# Mutations in an antibody Fv against a molybdopterin synthase subunit

The target is the molybdopterin synthase sulfur carrier subunit from Actinomycetes.

Target sequence: MTVQLTIRYFAAARAAAGTDEQIIAVEPGTTIAALVDRLGADKPELAKVLQRCSFLLDGVATRDRDTLLDGAGSVDVLPPFAGG

Starting Fv and first baseline, with heavy (HC) and light (LC) chains each numbered sequentially: VH: QVQLVESGGGVVRPGRSLRLSCAASGFTSSSYAMNWVRQAPGKGLEWVAYISSKGRRKYYRDSVKGRFTISRDDSKNTLYLQMNSLRTEDTAVYYCARYQQDSDSDGNGIIFRQVWGLGTTVTVSS VL: DIVMTQSPLSLSVTPGEPASISCRSSQSLLYGDIYSFLDWYLQKPGHSPQLLIYLAYRRASGVPDRFSGSGSGTEYTLKISRVEAEDVGVYYCMQTEDYKTTFGQGTKLEIK

Predicted complex (target, then binder):
Amino acid sequence: MTVQLTIRYFAAARAAAGTDEQIIAVEPGTTIAALVDRLGADKPELAKVLQRCSFLLDGVATRDRDTLLDGAGSVDVLPPFAGG
Amino acid sequence: QVQLVESGGGVVRPGRSLRLSCAASGFTSSSYAMNWVRQAPGKGLEWVAYISSKGRRKYYRDSVKGRFTISRDDSKNTLYLQMNSLRTEDTAVYYCARYQQDSDSDGNGIIFRQVWGLGTTVTVSS
Amino acid sequence: DIVMTQSPLSLSVTPGEPASISCRSSQSLLYGDIYSFLDWYLQKPGHSPQLLIYLAYRRASGVPDRFSGSGSGTEYTLKISRVEAEDVGVYYCMQTEDYKTTFGQGTKLEIK
């Protein structure tokens, strides 16, 4: 019933997560907001950065955090200061 | 090396069907959303269709809805465009393309790569 | 749907001189306060499109530094500081934030 999702972190979000990417299993009906809560649950620095991040679902900018993750294979986490 | 190769184009009469294929190599296509983009002779680029990495989200330009179907077969690393009820205005070179964001070499920035195929020609004429 | 409008549609440039191409979008392409999902492509004669600039100002790998992008919101510019013969082709702006990708009409660049 769960779906495998690749999370890719960029810039400050990558530093806060401590990794370039991770693969997680998500339940059907999981929103971006719920994902954010889950990703930051044990990582206070990442939780702080995620508050200001923008998200791409399979490369498409997704403004509404109530959007369901259903159908996406990847989520890109873009902090407000991308560096470089 | 990353490559996309289209095939299946040809010359057909209006009302007929064609199926285009886009073979991916050098990457696992099931990890990426994919697109078809076309270009009529002497004209600009025009997006046709989108499919998500898992294949459940599909979007089409209005002029092809109900006639064209984008699909993917991940076991063959291949993207398809089924084109039914073809019209003369569908005459074009058809490209497949991949979206990708990545980190720069230092891991601090975002780079954006798209991979385009070489195109396959579809001619719809009486 | 987002409409992308390019200006000019044609340029004729003496080698070594600068060139500038504008793109306007019918809606803001700005996302997350800092990301403008606007790309520039060059299609050389007989070739498929190749990416020049992404996120409004970032050069793709292998693109010479004489190419630069700028702009935000609804107004974007591609500049070539010194045009060379290999720059001949048609330039397109493209928006990437929406599932329904849209392109400008194209700007044909030729050498005088």
């Amino acid at each position: 019933m769960t779906v495998q999702l690749t999370i890719r972190y960029f810039a400050a979000a990558r530093a806060a997560a401590g990794t370039d990417e991770q693969i997680i299993a998500v339940e059907p009906g999981t929103t971006i907001a719920a994902l954010v809560d889950r990703l930051g649950a044990d990582k206070p620095e990442l939780a702080k950065v995620l508050q200001r991040c923008s998200f791409l679902l399979d490369g498409v900018a997704t403004r509404d955090r109530d959007t369901l993750l259903d159908g996406a294979g990847s989520v890109d986490v873009l902090p407000p200061f991308a560096g470089g | 090396q990353v490559q996309l190769v289209e095939s299946g184009g040809g010359v057909v009469r209006p009302g007929r069907s064609l199926r285009l294929s886009c073979a991916a190599s050098g990457f696992t296509s099931s990890s990426y959303a994919m697109n078809w983009v076309r270009q009529a002779p002497g004209k600009g680029l025009e997006w046709v269709a989108y499919i998500s990495s898992k294949g459940r989200r599909k979007y089409y330009r209005d002029s092809v809805k109900g006639r064209f179907t984008i699909s993917r077969d991940d076991s063959k690393n291949t993207l398809y465009l089924q084109m039914n009820s073809l019209r003369t205005e569908d005459t074009a070179v058809y490209y497949c393309a991949r979206y990708q964001q990545d980190s720069d070499s230092d891991g601090n920035g975002i780079i954006f790569r798209q991979v385009w195929g070489l195109g396959t020609t579809v001619t719809v004429s009486s | 749907d987002i409409v992308m409008t390019q200006s000019p549609l044609s340029l004729s440039v003496t080698p070594g001189e600068p060139a500038s191409i504008s793109c306007r979008s019918s809606q803001s392409l700005l996302y997350g306060d800092i990301y403008s999902f606007l790309d520039w492509y060059l299609q050389k004669p007989g070739h498929s499109p190749q990416l020049l600039i992404y996120l409004a100002y970032r050069r793709a790998s292998g693109v010479p530094d004489r190419f630069s992008g700028s702009g935000s919101g609804t107004e974007y510019t591609l500049k070539i500081s010194r045009v060379e013969a290999e720059d001949v082709g048609v330039y397109y702006c493209m928006q990437t934030e929406d599932y329904k990708t849209t392109f400008g009409q194209g700007t044909k660049l030729e050498i005088k």

Every structure and binding effect here comes from computation rather than measurement.

## HC S53H

HC S53 in CDR-H2 hydrogen-bonds to target D58 and the G73 backbone. What does histidine do here?

Prediction: The mutation is predicted to diminish binding, so the baseline stays. No reliable pose emerges, but the ring may be too large for serine's polar niche.

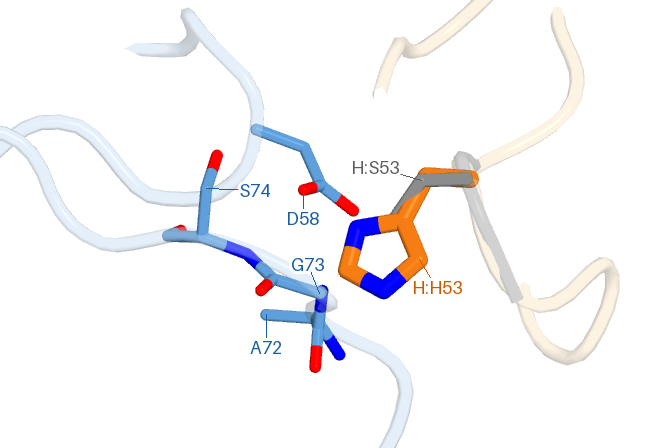
HC S53H laid onto the baseline pose near target D58, A72, G73 and S74, with the old side chain gray, the new orange and target residues blue. In every panel, a dashed line is a polar contact in that particular model; a bond that most other predictions lack is treated as absent in the text.

## LC Y31F, Y35I and E97L

In CDR-L1, LC Y31 hydrogen-bonds to the target backbone at F55 and T62, and LC Y35 at P79. LC E97 in CDR-L3 forms a salt bridge with target R63. What if all three become nonpolar?

Prediction: Predicted binding is essentially unchanged, and the baseline stays. LC F31 packs against target S54, L56 and A61, LC L97 meets A61, and LC I35 grazes L78 and F81. New contacts elsewhere, including a salt bridge from HC D102 to target R8, may offset the lost polar bonds.

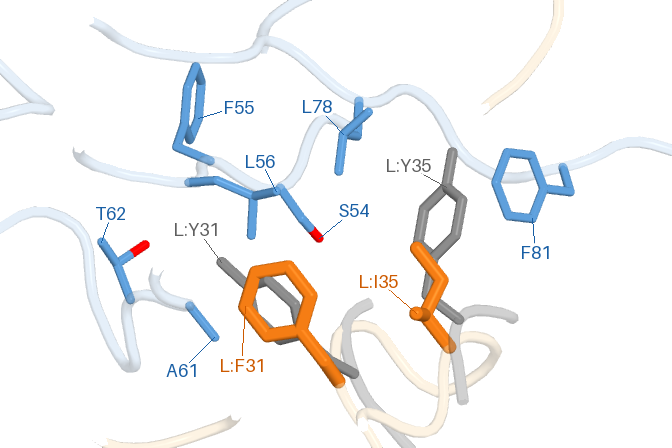
LC Y31F and Y35I with target S54, F55, L56, A61, T62, L78 and F81.

## LC F37H and R58I

LC F37 in CDR-L1 rests on target L56 and A61, while LC R58 in CDR-L2 skims A82. How does this pair fare?

Prediction: Predicted binding is reduced, and both mutations are dropped. The pose is uncertain. Histidine may suit that nonpolar patch poorly, though neither mutation is tested alone.

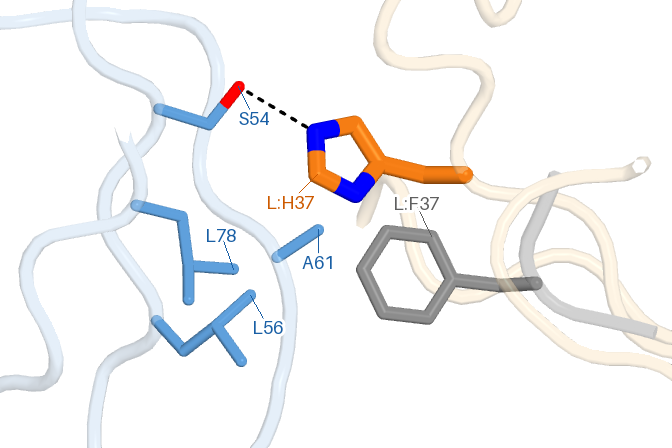
LC F37H with target S54, L56, A61 and L78.

## LC G32E

LC G32 in CDR-L1 lightly touches target S54. Does adding an acidic side chain matter?

Prediction: Predicted binding holds level, so glycine stays. The glutamate only brushes target S54 and T62, apparently finding no charged partner.

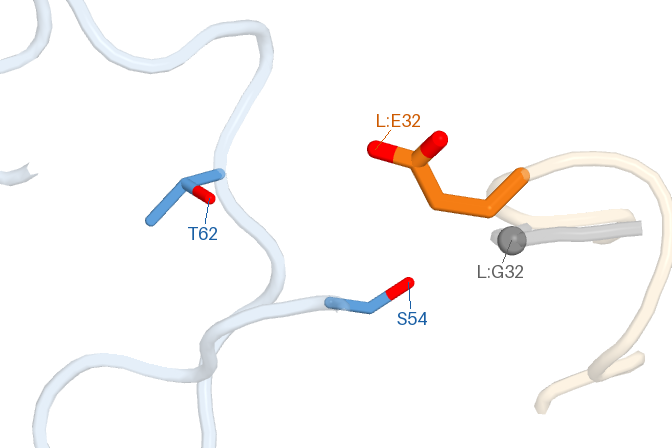
LC G32E beside target S54 and T62.

## HC G107D with LC Y35L and Y99W

The backbone of HC G107 in CDR-H3 hydrogen-bonds to target R14. LC Y35 lies against target L78, P79 and A82, and LC Y99 in CDR-L3 against V60. What follows from replacing them together?

Prediction: The combination is predicted to diminish binding and is set aside. Without a dependable pose, contacts cannot show which mutation is responsible.

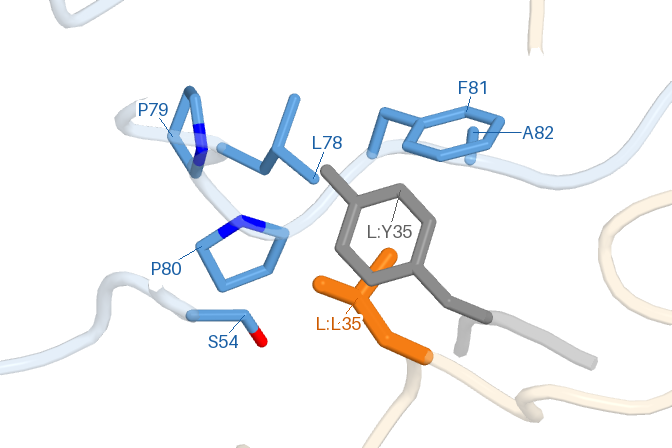
LC Y35L with target S54, L78, P79, P80, F81 and A82.

## LC Y35L

What happens when leucine alone replaces LC Y35, which both packs against target P79 and hydrogen-bonds to its backbone?

Prediction: Predicted binding is reduced, with no trustworthy pose, and the baseline stands. Leucine's side chain cannot hydrogen-bond, but neither can the isoleucine tolerated earlier, so shape or accompanying mutations probably matter too.

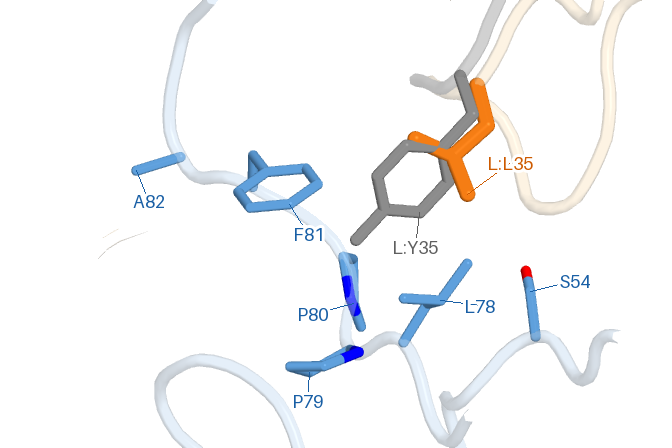
LC Y35L among target S54, L78, P79, P80, F81 and A82.

## HC S52N, S53R and D102G

In CDR-H2, HC S52 hydrogen-bonds to the target G71 backbone and HC S53 to D58. HC D102 in CDR-H3 grazes target R8 and F10. How do these replacements compare?

Prediction: Together they are predicted to diminish binding, and none is kept. The Fv cannot be placed reliably. Crowding at the serine positions could outweigh any attraction between arginine and target D58.

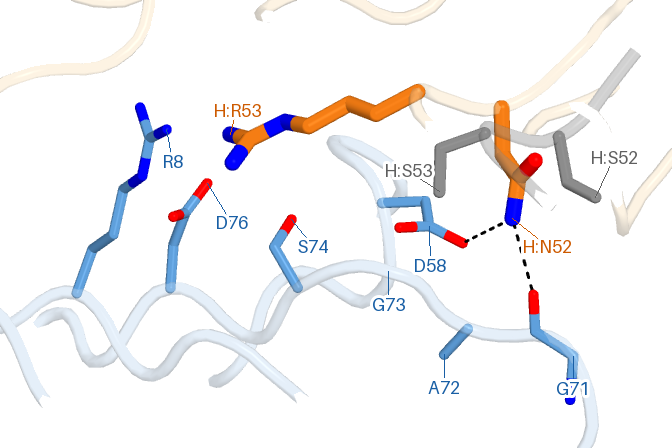
HC S53R and S52N with target R8, D58, G71, A72, G73, S74 and D76.

## HC S53Q with LC F37L and Y99A

HC S53 bonds to target D58, LC F37 covers L56 and A61, and LC Y99 covers V60. What comes of lengthening the first and removing both rings?

Prediction: Predicted binding is reduced, leaving the baseline in place. The pose is unresolved. Every design that enlarges HC S53 has fared worse, although lost aromatic packing could also contribute here.

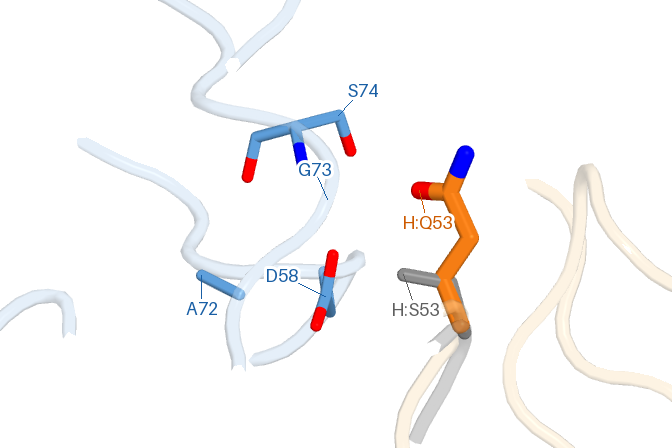
HC S53Q with target D58, A72, G73 and S74.

## LC Y35N

LC Y35 lies on target L78, P79 and A82, near the C-terminus, and bonds to the P79 backbone. What does a small amide do in its place?

Prediction: Predicted binding is greatly improved, and this design becomes the baseline. LC N35 hydrogen-bonds to target S54 and the backbone of P79 and F81. Elsewhere, HC Y50 gains a bond to the target D58 backbone. Asparagine probably satisfies the tail's exposed backbone groups better than bulky tyrosine, while leucine and isoleucine side chains offer no such bonds.

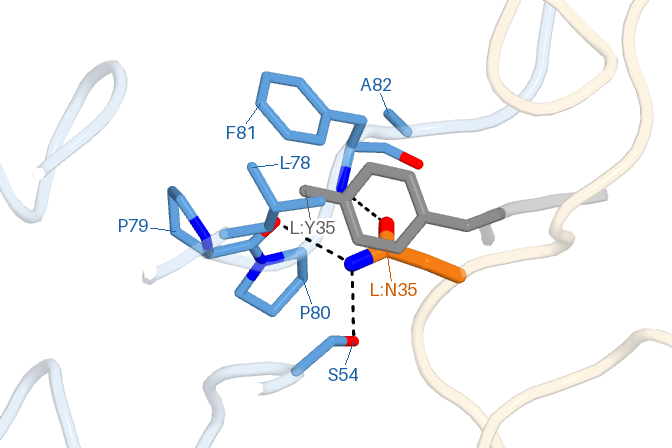
LC Y35N with target S54, L78, P79, P80, F81 and A82.

## HC D104H with LC E97L

HC D104 in CDR-H3 skims target D20, while LC E97 packs against target R63 and forms a salt bridge with it. What if both acids are replaced?

Prediction: The pair is predicted to boost binding and joins the baseline. HC H104 brushes target D20 and E21. LC L97 still packs against target R63, which loses the salt bridge and its bond to the LC L30 backbone. Less repulsion near the target's acids or more nonpolar packing might help, but the effects are not separated.

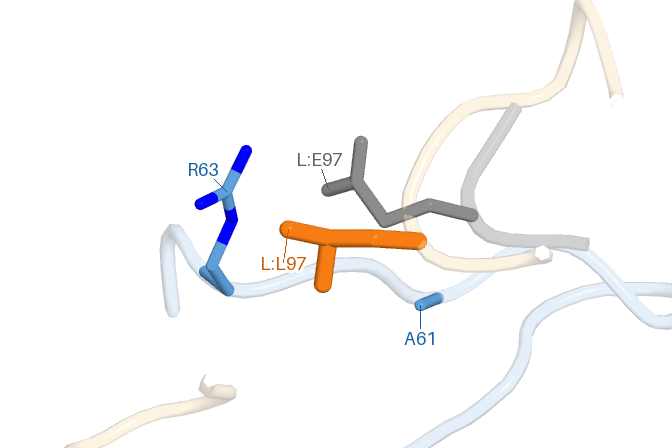
LC E97L with target A61 and R63.

## HC I110L with LC Y31W

HC I110 in CDR-H3 now contacts target F81. LC Y31 nestles among target S54, A61, T62 and R63, bonding to the F55 and T62 backbone. How do an isomer and a larger ring fare?

Prediction: Predicted binding is reduced, and neither is retained. HC L110 shifts to target R14, while LC W31 loses S54 and the F55 bond. LC L97 and Y99 also lose their packing, suggesting that shape matters at one or both mutated sites.

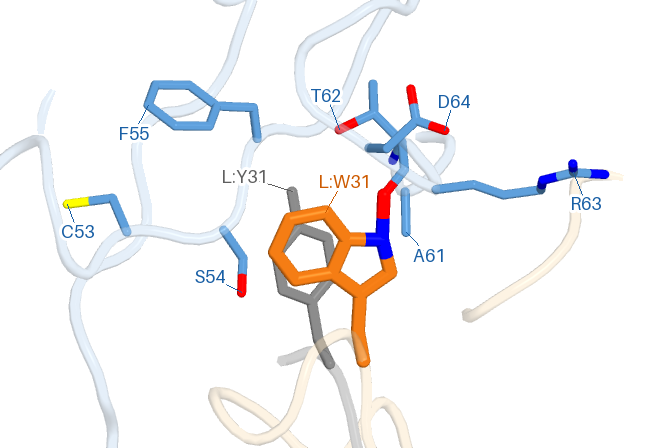
LC Y31W with target C53, S54, F55, A61, T62, R63 and D64.

## HC N108D

HC N108 in CDR-H3 has no persistent target contact. What does a negative charge do there?

Prediction: Predicted binding is about the same, so asparagine remains. Aspartate also stays clear of the target, which likely explains the tolerance.

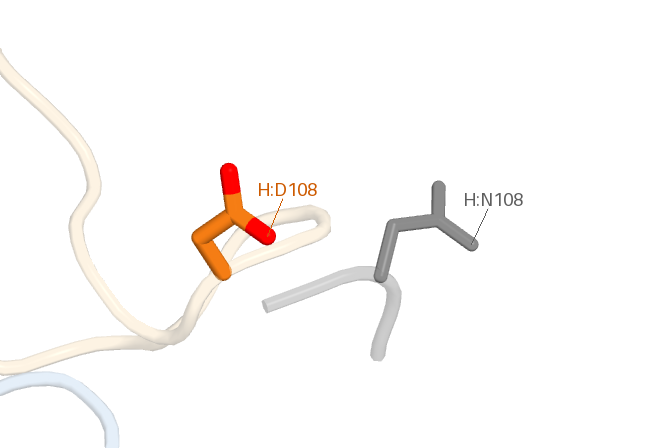
HC N108D, with the earlier binder laid onto the new pose and no target residue near enough to draw.

## HC H104L

HC H104 sits at the edge of target D20 and E21. How does leucine compare?

Prediction: The swap leaves predicted binding essentially unchanged and is not adopted. Leucine makes no lasting contact, suggesting that histidine's light touch contributes little.

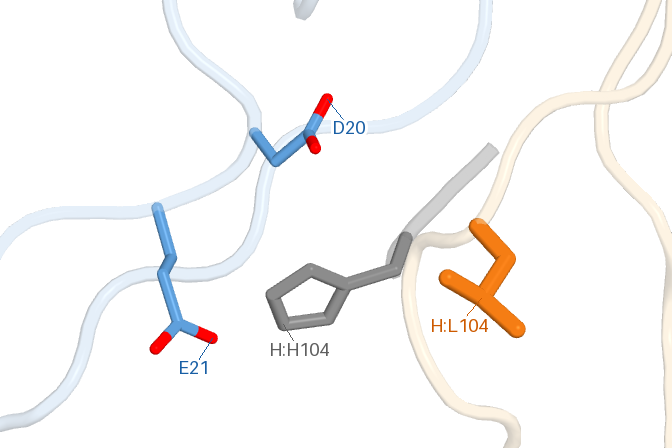
HC H104L near target D20 and E21.

## HC D102S

HC D102 now grazes only target F10. What happens with a smaller, neutral residue?

Prediction: With predicted binding level, the baseline stays. Serine grazes target F10 too, so the charge seems dispensable here.

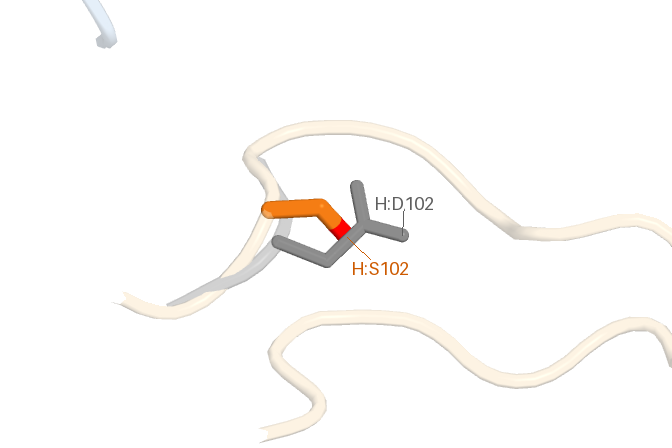
HC D102S, with no target residue close enough to show.

## HC S103P and H104D

HC S103 in CDR-H3 packs against target R8 and F10 and hydrogen-bonds to E21 and, through its backbone, R14. HC H104 brushes target D20 and E21. What do proline and a return to aspartate bring?

Prediction: Predicted binding is roughly unchanged, and the pair is left out. HC P103 rests on target Y9 and F10, while the HC D104 backbone takes over the R14 bond. The loop appears to trade comparable contacts.

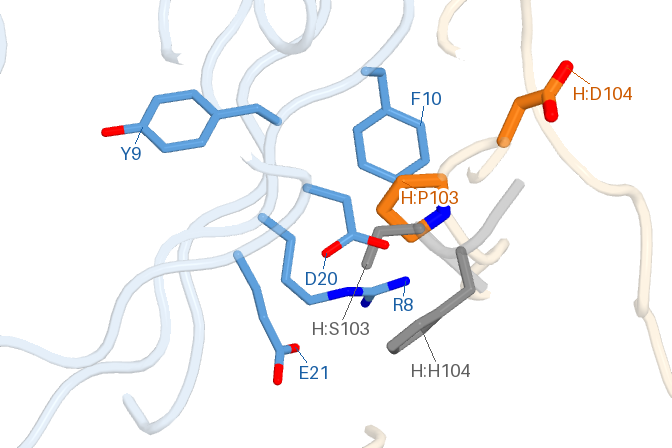
HC S103P and H104D with target R8, Y9, F10, D20 and E21.

## HC R56G and H104D with LC G32Y

HC R56 in CDR-H2 skims target G71, HC H104 skims D20 and E21, and LC G32 now lacks a stable contact. What is the joint effect of these mutations?

Prediction: They are predicted to boost binding, and all three enter the baseline. LC Y32 packs against target R63 and hydrogen-bonds to its backbone. HC G56 still skims target G71, and HC D104 has no regular partner. HC R57 gains contacts with target L68, G71 and A72, though some HC contacts with R8 and D58 disappear. The tyrosine and a resettled CDR-H2 are plausible contributors, but neither is isolated.

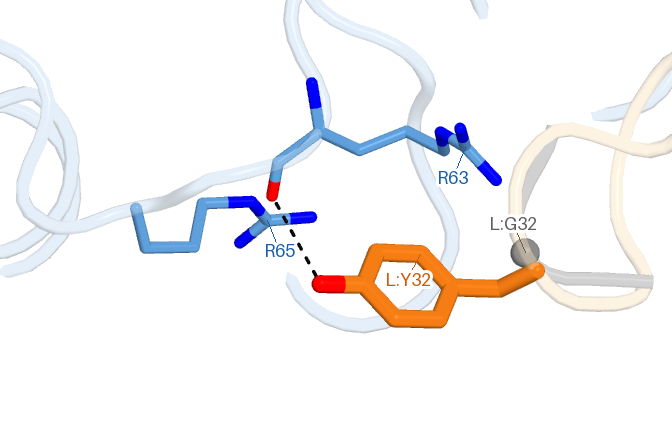
LC G32Y with target R63 and R65.

## LC D33A

LC D33 in CDR-L1 makes no consistent target contact. What does trimming it to alanine do?

Prediction: Predicted binding is reduced, so aspartate stays. Alanine does not engage the target either, and LC Y99 regains packing on target V60, so the contacts do not explain the result.

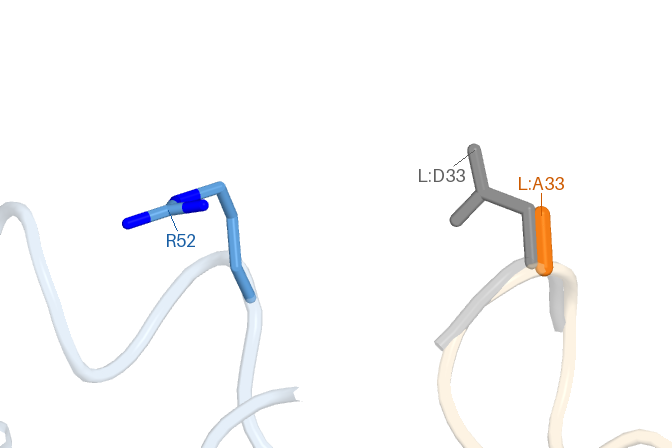
LC D33A near target R52.

## The overall best design

The best design carries HC R56G with LC G32Y, Y35N and E97L. Its predicted binding is greatly improved over the start, and its interface is modelled with confidence.

Sequence: VH: QVQLVESGGGVVRPGRSLRLSCAASGFTSSSYAMNWVRQAPGKGLEWVAYISSKGGRKYYRDSVKGRFTISRDDSKNTLYLQMNSLRTEDTAVYYCARYQQDSDSDGNGIIFRQVWGLGTTVTVSS VL: DIVMTQSPLSLSVTPGEPASISCRSSQSLLYYDINSFLDWYLQKPGHSPQLLIYLAYRRASGVPDRFSGSGSGTEYTLKISRVEAEDVGVYYCMQTLDYKTTFGQGTKLEIK

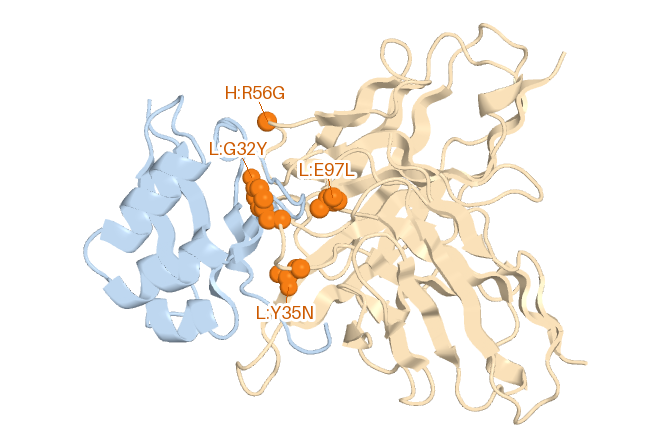
The whole final complex, with the target pale blue, the binder pale orange and side chains that differ from the start as orange spheres.

## What this target wants from a binder

In the light chain, the predictions favor a small amide at LC 35, bonding to target S54 and the backbone of P79 and F81. They support tyrosines at LC 31 and 32 for packing and backbone bonds around target F55, T62 and R63, and phenylalanine at LC 37 over L56 and A61. Leucine is accepted at LC 97 beside target R63. Apart from LC 35, these preferences rest on combined mutations.

In the heavy chain, they favor small, polar serine at HC 53 against target D58, flanked by HC Y50, S52 and R57. In CDR-H3, the backbones of HC Q101 and G107 hold target R8 and R14, while nonpolar HC I110 covers F10, L78 and F81. HC 102, 104 and 108 tolerate the single mutations tried.

The predictions argue against enlarging HC 53, placing leucine at LC 35, or pairing LC Y31W with HC I110L. They also disfavor alanine at LC 33, even though that position makes no steady contact with the target.